# Substitutions in a minibinder against a nuclear transport factor 2 family protein

The binder covered a stretch of β-sheet on its target, a nuclear transport factor 2 family protein from Rhodobacterales, together with a proline-rich loop and parts of nearby helices. This surface mixed aromatic and aliphatic side chains with charged ones. All structures and binding effects described here were computed, and none was tested by experiment.

Target sequence: MICATPLSETGPRALSRVLVLSLALIGAGAQAQEASTPVTEPDTVPLIEPSYATALIRDVLAAVNHGNCTGNYTVLRDHAAPDFALANDPTRLAGLFTTLRTERLDLLQAMVVDPVILQGDLSPSGQELRLTGYVPLQPRHVSFDLVFGQEGRRWLLLGISVGAFDPIEPPPAE

Starting binder, 71 residues: MESLPKEIREKLEREFEEFLKKGGTMEDLMQFIFDFRKRHPEITEEQMLEVIKELMRQYAAYFGPSGGLAR

Folding the sequences together gives this model.
């Protein structure tokens, strides 16, 4: 069931909505200072478009899901940056995701459930990007903390932490 | 949009700062944040996330790629 779902039957129906909401996250922090420096650019650091950040997150989580479903993590390893691949053989990668497997958490949900991006910052050099947050999956939420390094025009995975934490139940309406 | 009551916001900020001093992973941070809401069921998820995003911006150097939050 969880690992038997074929790829791509869930359409990209929610992508545009994520784009709109996530865009404000990146730019909002600098609005108060615009008047003092139309600087231009805060902004000497390149901005990452929110929809692209979502795609990066989903791409990684899909690769983790494939590993969890098949026991084969070589695709995750080899899709990542060379330094990541050298540091993380498939046995080490399988160990990183043990909790997700033992709890049978279905990461395919991440293709349709929007991530909550809490942090999406470039390093001062513009060569590294850190994306942190969670996806509110059921039965447990899945946290992510991802570091990507720039290689040409691509952002390749350099670091990964994925875990699970408990959702909260809202109090009953009174 | 309703903001958090002042006393709860100040408590959340204080506990957030104590978490930063101890360190931990992003998973640990997320669990702390959601456990805080379990202890304060009167706040909504929207209120909590708004404050947390603001706190993360206030401590942006800690959460950048070179920041102190453990992996």
């Amino acid at each position: 069931m969880i690992c038997a779902t074929p790829l791509s039957e869930t359409g990209p129906r929610a992508l545009s909505r994520v784009l709109v909401l996530s865009l404000a996250l990146i730019g909002a922090g600098a609005q108060a200072q615009e008047a003092s420096t139309p600087v231009t650019e805060p902004d000497t650091v390149p901005l990452i478009e929110p929809s692209y950040a979502t795609a990066l997150i989903r791409d990684v989580l899909a690769a983790v899901n494939h590993g969890n479903c098949t026991g084969n993590y070589t695709v995750l390893r080899d899709h990542a940056a060379p330094d990541f691949a050298l540091a993380n053989d498939p046995t080490r990668l399988a160990g990183l995701f043990t909790t997700l497997r033992t709890e049978r958490l279905d990461l395919l949900q991440a293709m349709v459930v929007d991530p909550v991006i809490l942090q999406g910052d470039l390093s001062p050099s513009g060569q590294e990007l850190r994306l942190t947050g969670y996806v509110p999956l059921q039965p447990r939420h899945v946290s992510f903390d991802l570091v990507f390094g720039q290689e040409g025009r691509r952002w390749l995975l350099l670091g990964i932490s994925v875990g699970a934490f408990d959702p909260i139940e809202p109090p009953p309406a009174e | 949009m309703e903001s958090l009551p002042k006393e709860i916001r100040e408590k959340l900020e204080r506990e957030f700062e104590e978490f930063l001093k101890k360190g931990g992973t992003m998973e640990d941070l997320m669990q702390f944040i959601f456990d805080f809401r379990k202890r304060h069921p009167e706040i909504t998820e929207e209120q909590m996330l708004e404050v947390i995003k603001e706190l993360m911006r206030q401590y942006a150097a800690y959460f950048g790629p070179s920041g102190g939050l453990a992996r």

Binder helix 2 ran across the sheet toward the target's F165 and I168, helix 3 lay over the target's L118 and Q119, and the C-terminal tail reached the target's R130. Each variant was made from and compared with the reference, meaning the best design up to that point.

## The surface around target Y134 and F165

F34W+L49P+M56Y changed both contacting helices. Binder F34 had rested against target Y134, H141, F165 and I168, binder L49 against Y134, and binder M56 against target L118. Predicted affinity fell, and the starting design remained the reference. The variant could not be placed reliably on the target. Proline may have disrupted helix 3, but its effect could not be separated from those of the larger aromatic rings.

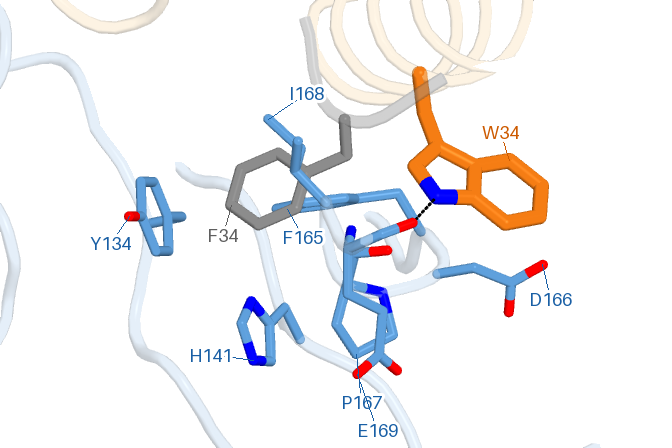
Binder F34W beside target Y134, H141, F165 and I168, with the old side chain gray, the new one orange and target residues blue. In every panel, a dashed line is a polar contact in that particular model; the text follows the consensus of the predictions, so the two can differ.

I52E put a carboxylate on helix 3, where the isoleucine had made no consistent contact with the target. The modelled interaction became much stronger, and this variant became the reference. E52 lay against target L118 and Y134 and hydrogen-bonded to the tyrosine, which lost its bond to binder E45. Farther off, binder R71 gained a salt bridge to target E128. Glutamate probably suited the site by offering both methylene groups for packing and a polar tip.

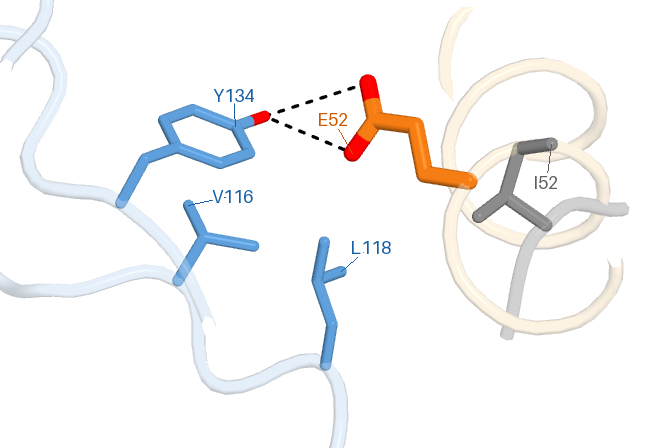
Binder I52E with target V116, L118 and Y134.

F34S removed the ring that, in the new reference, contacted target Y134, H141, F165, P167 and I168. It was predicted to destabilize the complex severely and was not kept. No dependable binding geometry emerged. With nothing else changed, the loss of so much nonpolar surface presumably went uncompensated.

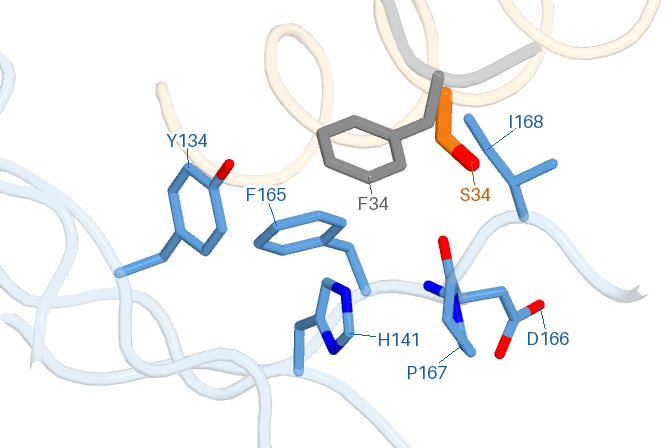
Binder F34S, overlaid on the reference pose, near target Y134, H141, F165 and I168.

F34Q replaced the same ring with a longer polar side chain. Predicted affinity dropped steeply, so the reference stood. Q34 still reached target F165 and I168, but not Y134, H141 or P167, and binder Q31 stopped packing against target F165 and D166. A flexible amide apparently covered this patch less well than the ring had.

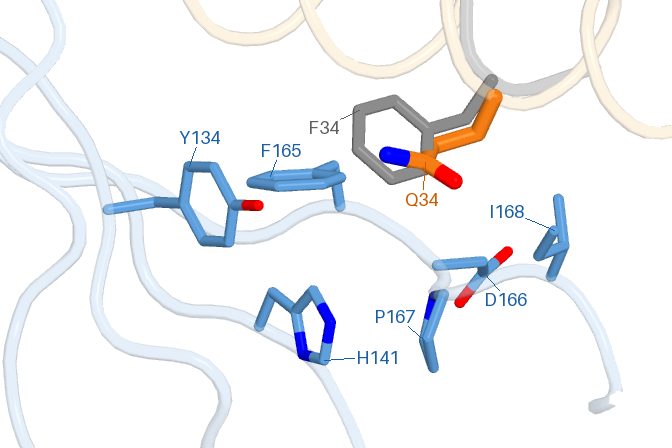
Binder F34Q with target Y134, H141, F165, P167 and I168.

E52H+A70K altered the binder glutamate next to target L118 and Y134, and a tail alanine that touched target L96 and shared a backbone hydrogen bond with target I160. The pair was computed to be highly unfavorable and was set aside. The binder's placement was too uncertain to read contacts from. Losing the carboxylate, crowding the tail with lysine, or both could have been responsible.

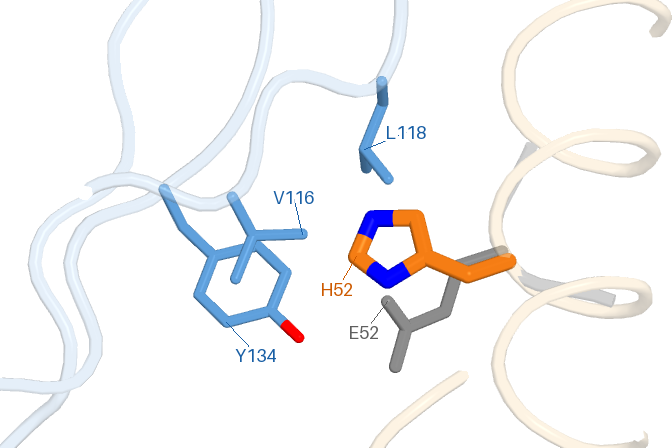
Binder E52H, overlaid on the reference pose, beside target V116, L118 and Y134.

F34Y+E52K+P65E added a hydroxyl to the ring facing target F165, reversed the charge beside target Y134, and replaced a proline that only grazed target R130. The modelled interaction became much weaker, leaving the reference unchanged. No trustworthy bound arrangement was found. Charge reversal at binder position 52 was a plausible cause, although this variant did not isolate it.

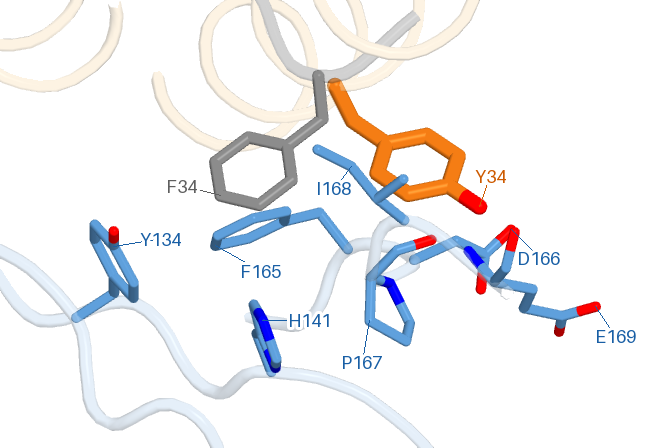
Binder F34Y, overlaid on the reference pose, near target Y134, H141, F165 and I168.

Q31R changed a helix 2 glutamine that lay against target F165 and D166 and hydrogen-bonded to the D166 backbone. It was predicted to diminish binding greatly and was dropped. R31 gave up those contacts, bonded instead to the backbone of target A164, and came close to target R140. Lost packing and repulsion between the arginines probably both contributed.

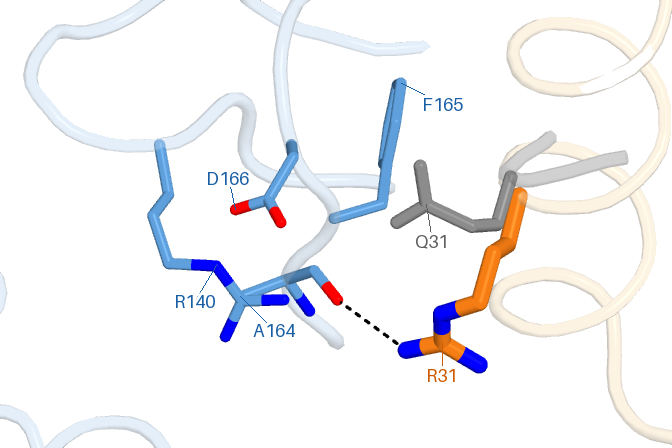
Binder Q31R with target R140, A164, F165 and D166.

F34A reduced the ring between target Y134, F165 and their neighbors to a methyl group. Predicted affinity fell sharply, and the reference kept its phenylalanine. A34 touched only target I168, while binder Q31 lost its contact with target F165. Since alanine favors helices, lost interface packing was a likelier cause than a weakened helix.

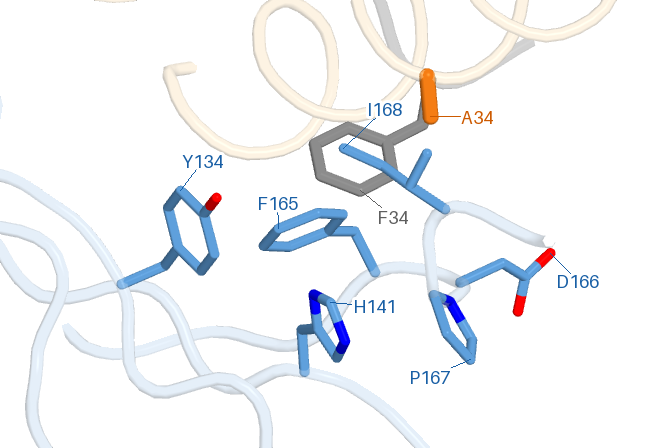
Binder F34A with target Y134, H141, F165 and I168.

## The strand carrying target L118 and its surroundings

L49Y+R57N changed two helix 3 residues at the margin of the interface: L49 brushed target V116 and L118, and R57 brushed target Q119. The combination was predicted to destabilize the complex strongly and was not retained. It gave no reliable pose, and the slight original contacts did not explain so large an effect.

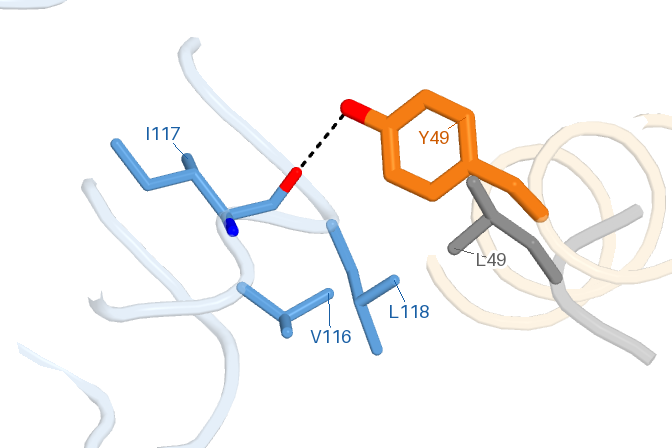
Binder L49Y beside target V116, I117 and L118.

E27A+F34S+A60R involved three separate sites. Binder E27 had rested on target G163, binder F34 had covered the patch around target F165, and binder A60 had only just reached target Q119. Predicted affinity rose, and all three substitutions entered the reference alongside I52E.

A27 kept the contact with target G163. R60 formed a salt bridge to target D121, hydrogen-bonded to target T132, and lay along target Q119 and R130 despite the latter's positive charge. S34 hydrogen-bonded to the target backbone at D166 and P167, and binder Q31 gained hydrogen bonds to target R140 and D166. Because F34S alone had been computed to be very unfavorable, its effect evidently depended on its companions. R60 may have supplied an anchor that let the serine settle against the loop, but no variant separated that from the effect of E27A.

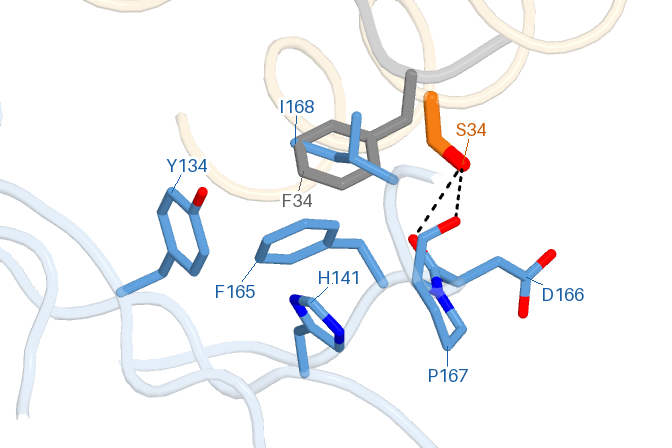
Binder F34S, within E27A+F34S+A60R, with target F165, D166, P167 and I168.

E52L put a nonpolar side chain in place of the glutamate, which by then touched target L118, Y134 and I168 and hydrogen-bonded to Y134. The modelled interaction weakened, so E52 stayed. Leucine retained only the L118 contact and the binder shifted, with its M56 leaving target T132 and its R60 leaving target Q119. Glutamate's reach and polarity may have helped to position helix 3.

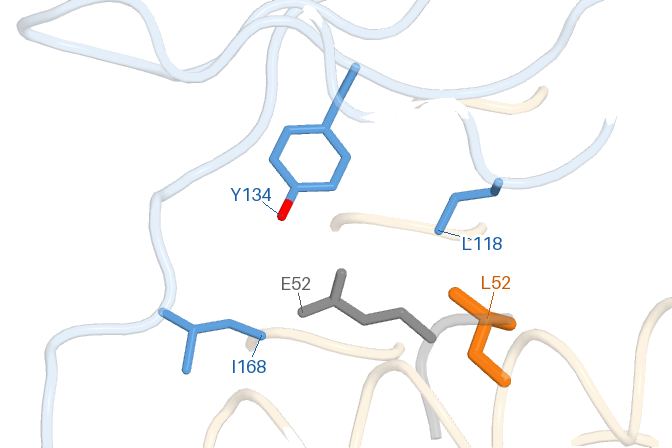
Binder E52L with target L118, Y134 and I168.

## The target's proline-rich loop

R37Y exchanged a helix 2 arginine that lay against target I168 and P170. Predicted affinity was essentially unchanged, and the substitution was not adopted. Tyrosine preserved both contacts and added target E169, suggesting that either long side chain could provide the packing available there.

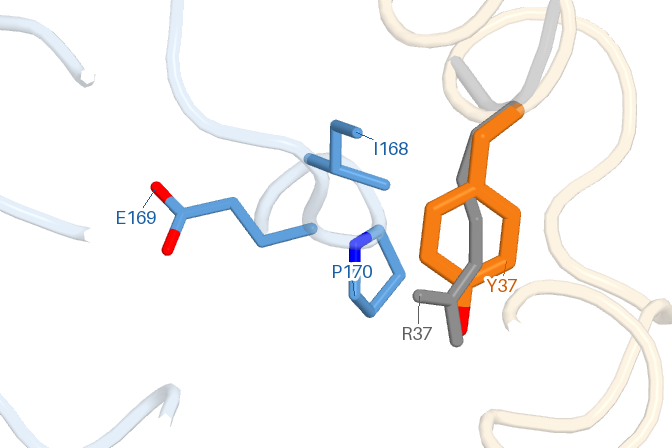
Binder R37Y near target I168, E169 and P170, with the reference binder overlaid on the variant's pose.

P41V changed a residue in the loop after binder helix 2 that touched target P171. The substitution was computed to be about neutral, and proline remained. Valine met the same target residue, so this peripheral contact apparently did not require a proline ring.

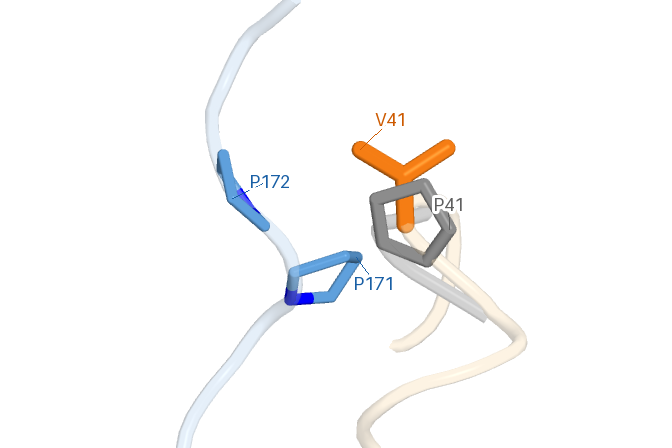
Binder P41V beside target P171 and P172.

## The sheet face and the interface rim

M56V+L69I introduced β-branched side chains into helix 3 and the tail. M56 had contacted target L118 and T132, and L69 target D145 and I160. Together they were predicted to boost binding, and both were carried forward. V56 kept the methionine's partners, while I69 added target R130 and G159. Backbone hydrogen bonds appeared from binder A27 to target S143 and from binder G64 to target R130, although binder E52 lost its packing against target Y134. A better-seated tail could explain the gain, but neither substitution was tried alone.

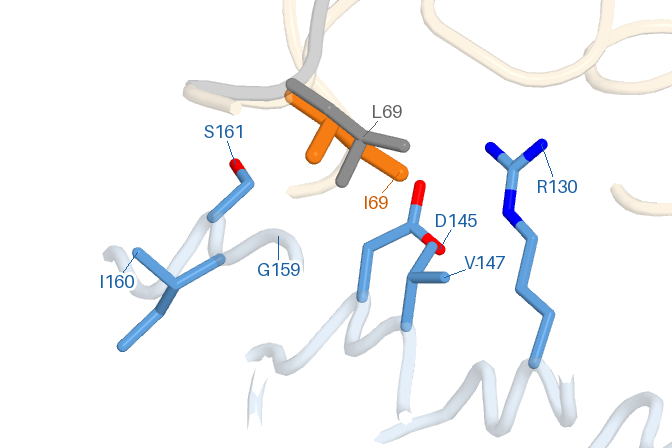
Binder L69I with target R130, D145, G159 and I160.

T25D+M48L altered a binder loop threonine in glancing contact with target S161 and a helix 3 methionine that skimmed target I168. The modelled interaction was about as strong as before, and the reference held. D25 stayed marginal, whereas L48 settled against I168. Binder M26 gained contact with target S143, binder P41 lost target P171, and binder E52 lost its hydrogen bond to target Y134. These changes may have offset one another, which suggested that the bond alone did not account for the value of E52.

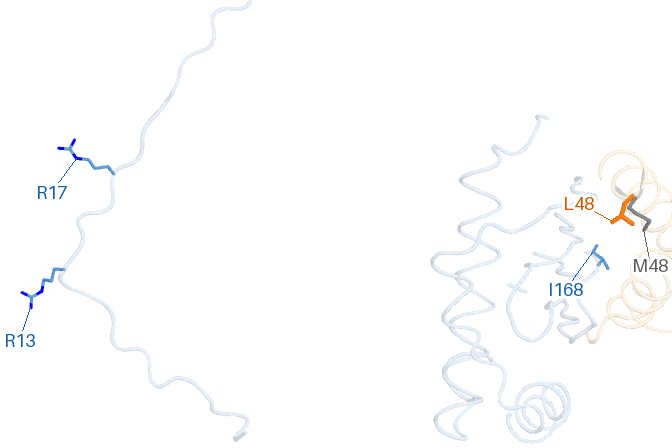
Binder M48L with target R13, R17 and I168.

## The whole interface

The best design carried E27A+F34S+I52E+M56V+A60R+L69I. Its predicted affinity was far above that of the start, and its interface was modelled with confidence.

Final binder: MESLPKEIREKLEREFEEFLKKGGTMADLMQFISDFRKRHPEITEEQMLEVEKELVRQYRAYFGPSGGIAR

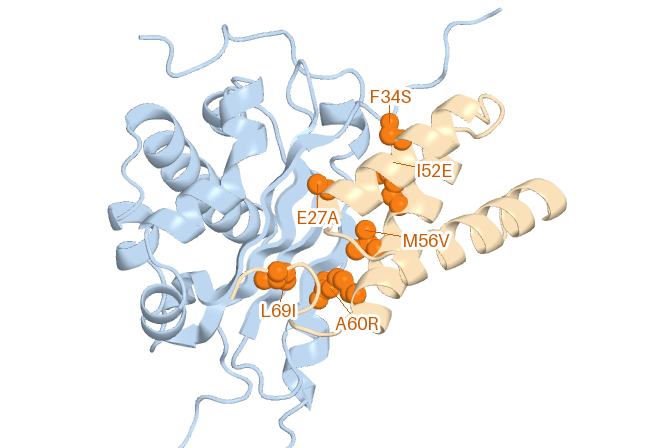
The final complex, with the target pale blue, the binder pale orange and the side chains that differ from the start as orange spheres.

The predictions most clearly favored glutamate at binder position 52, facing target L118 and Y134. Isoleucine and leucine did less well there, as did combinations containing histidine or lysine. At binder position 31 they favored glutamine, which could hydrogen-bond to target D166 without bringing a positive charge up to target R140. Binder position 34 depended on context: phenylalanine outperformed serine, glutamine and alanine as single changes, and serine was accommodated only alongside A27 and R60.

With support only from combined substitutions, the predictions also favored arginine at binder position 60 to reach target D121, a compact nonpolar residue at 56, and isoleucine at 69 against the sheet. Binder M26 and M30 supplied further nonpolar packing but were never varied, while positions 25, 37, 41 and 48 tolerated the replacements tried. The computed results argued against losing the glutamate at 52, placing arginine at 31 or removing the ring at 34 on its own, and, less certainly, against proline or tyrosine at 49.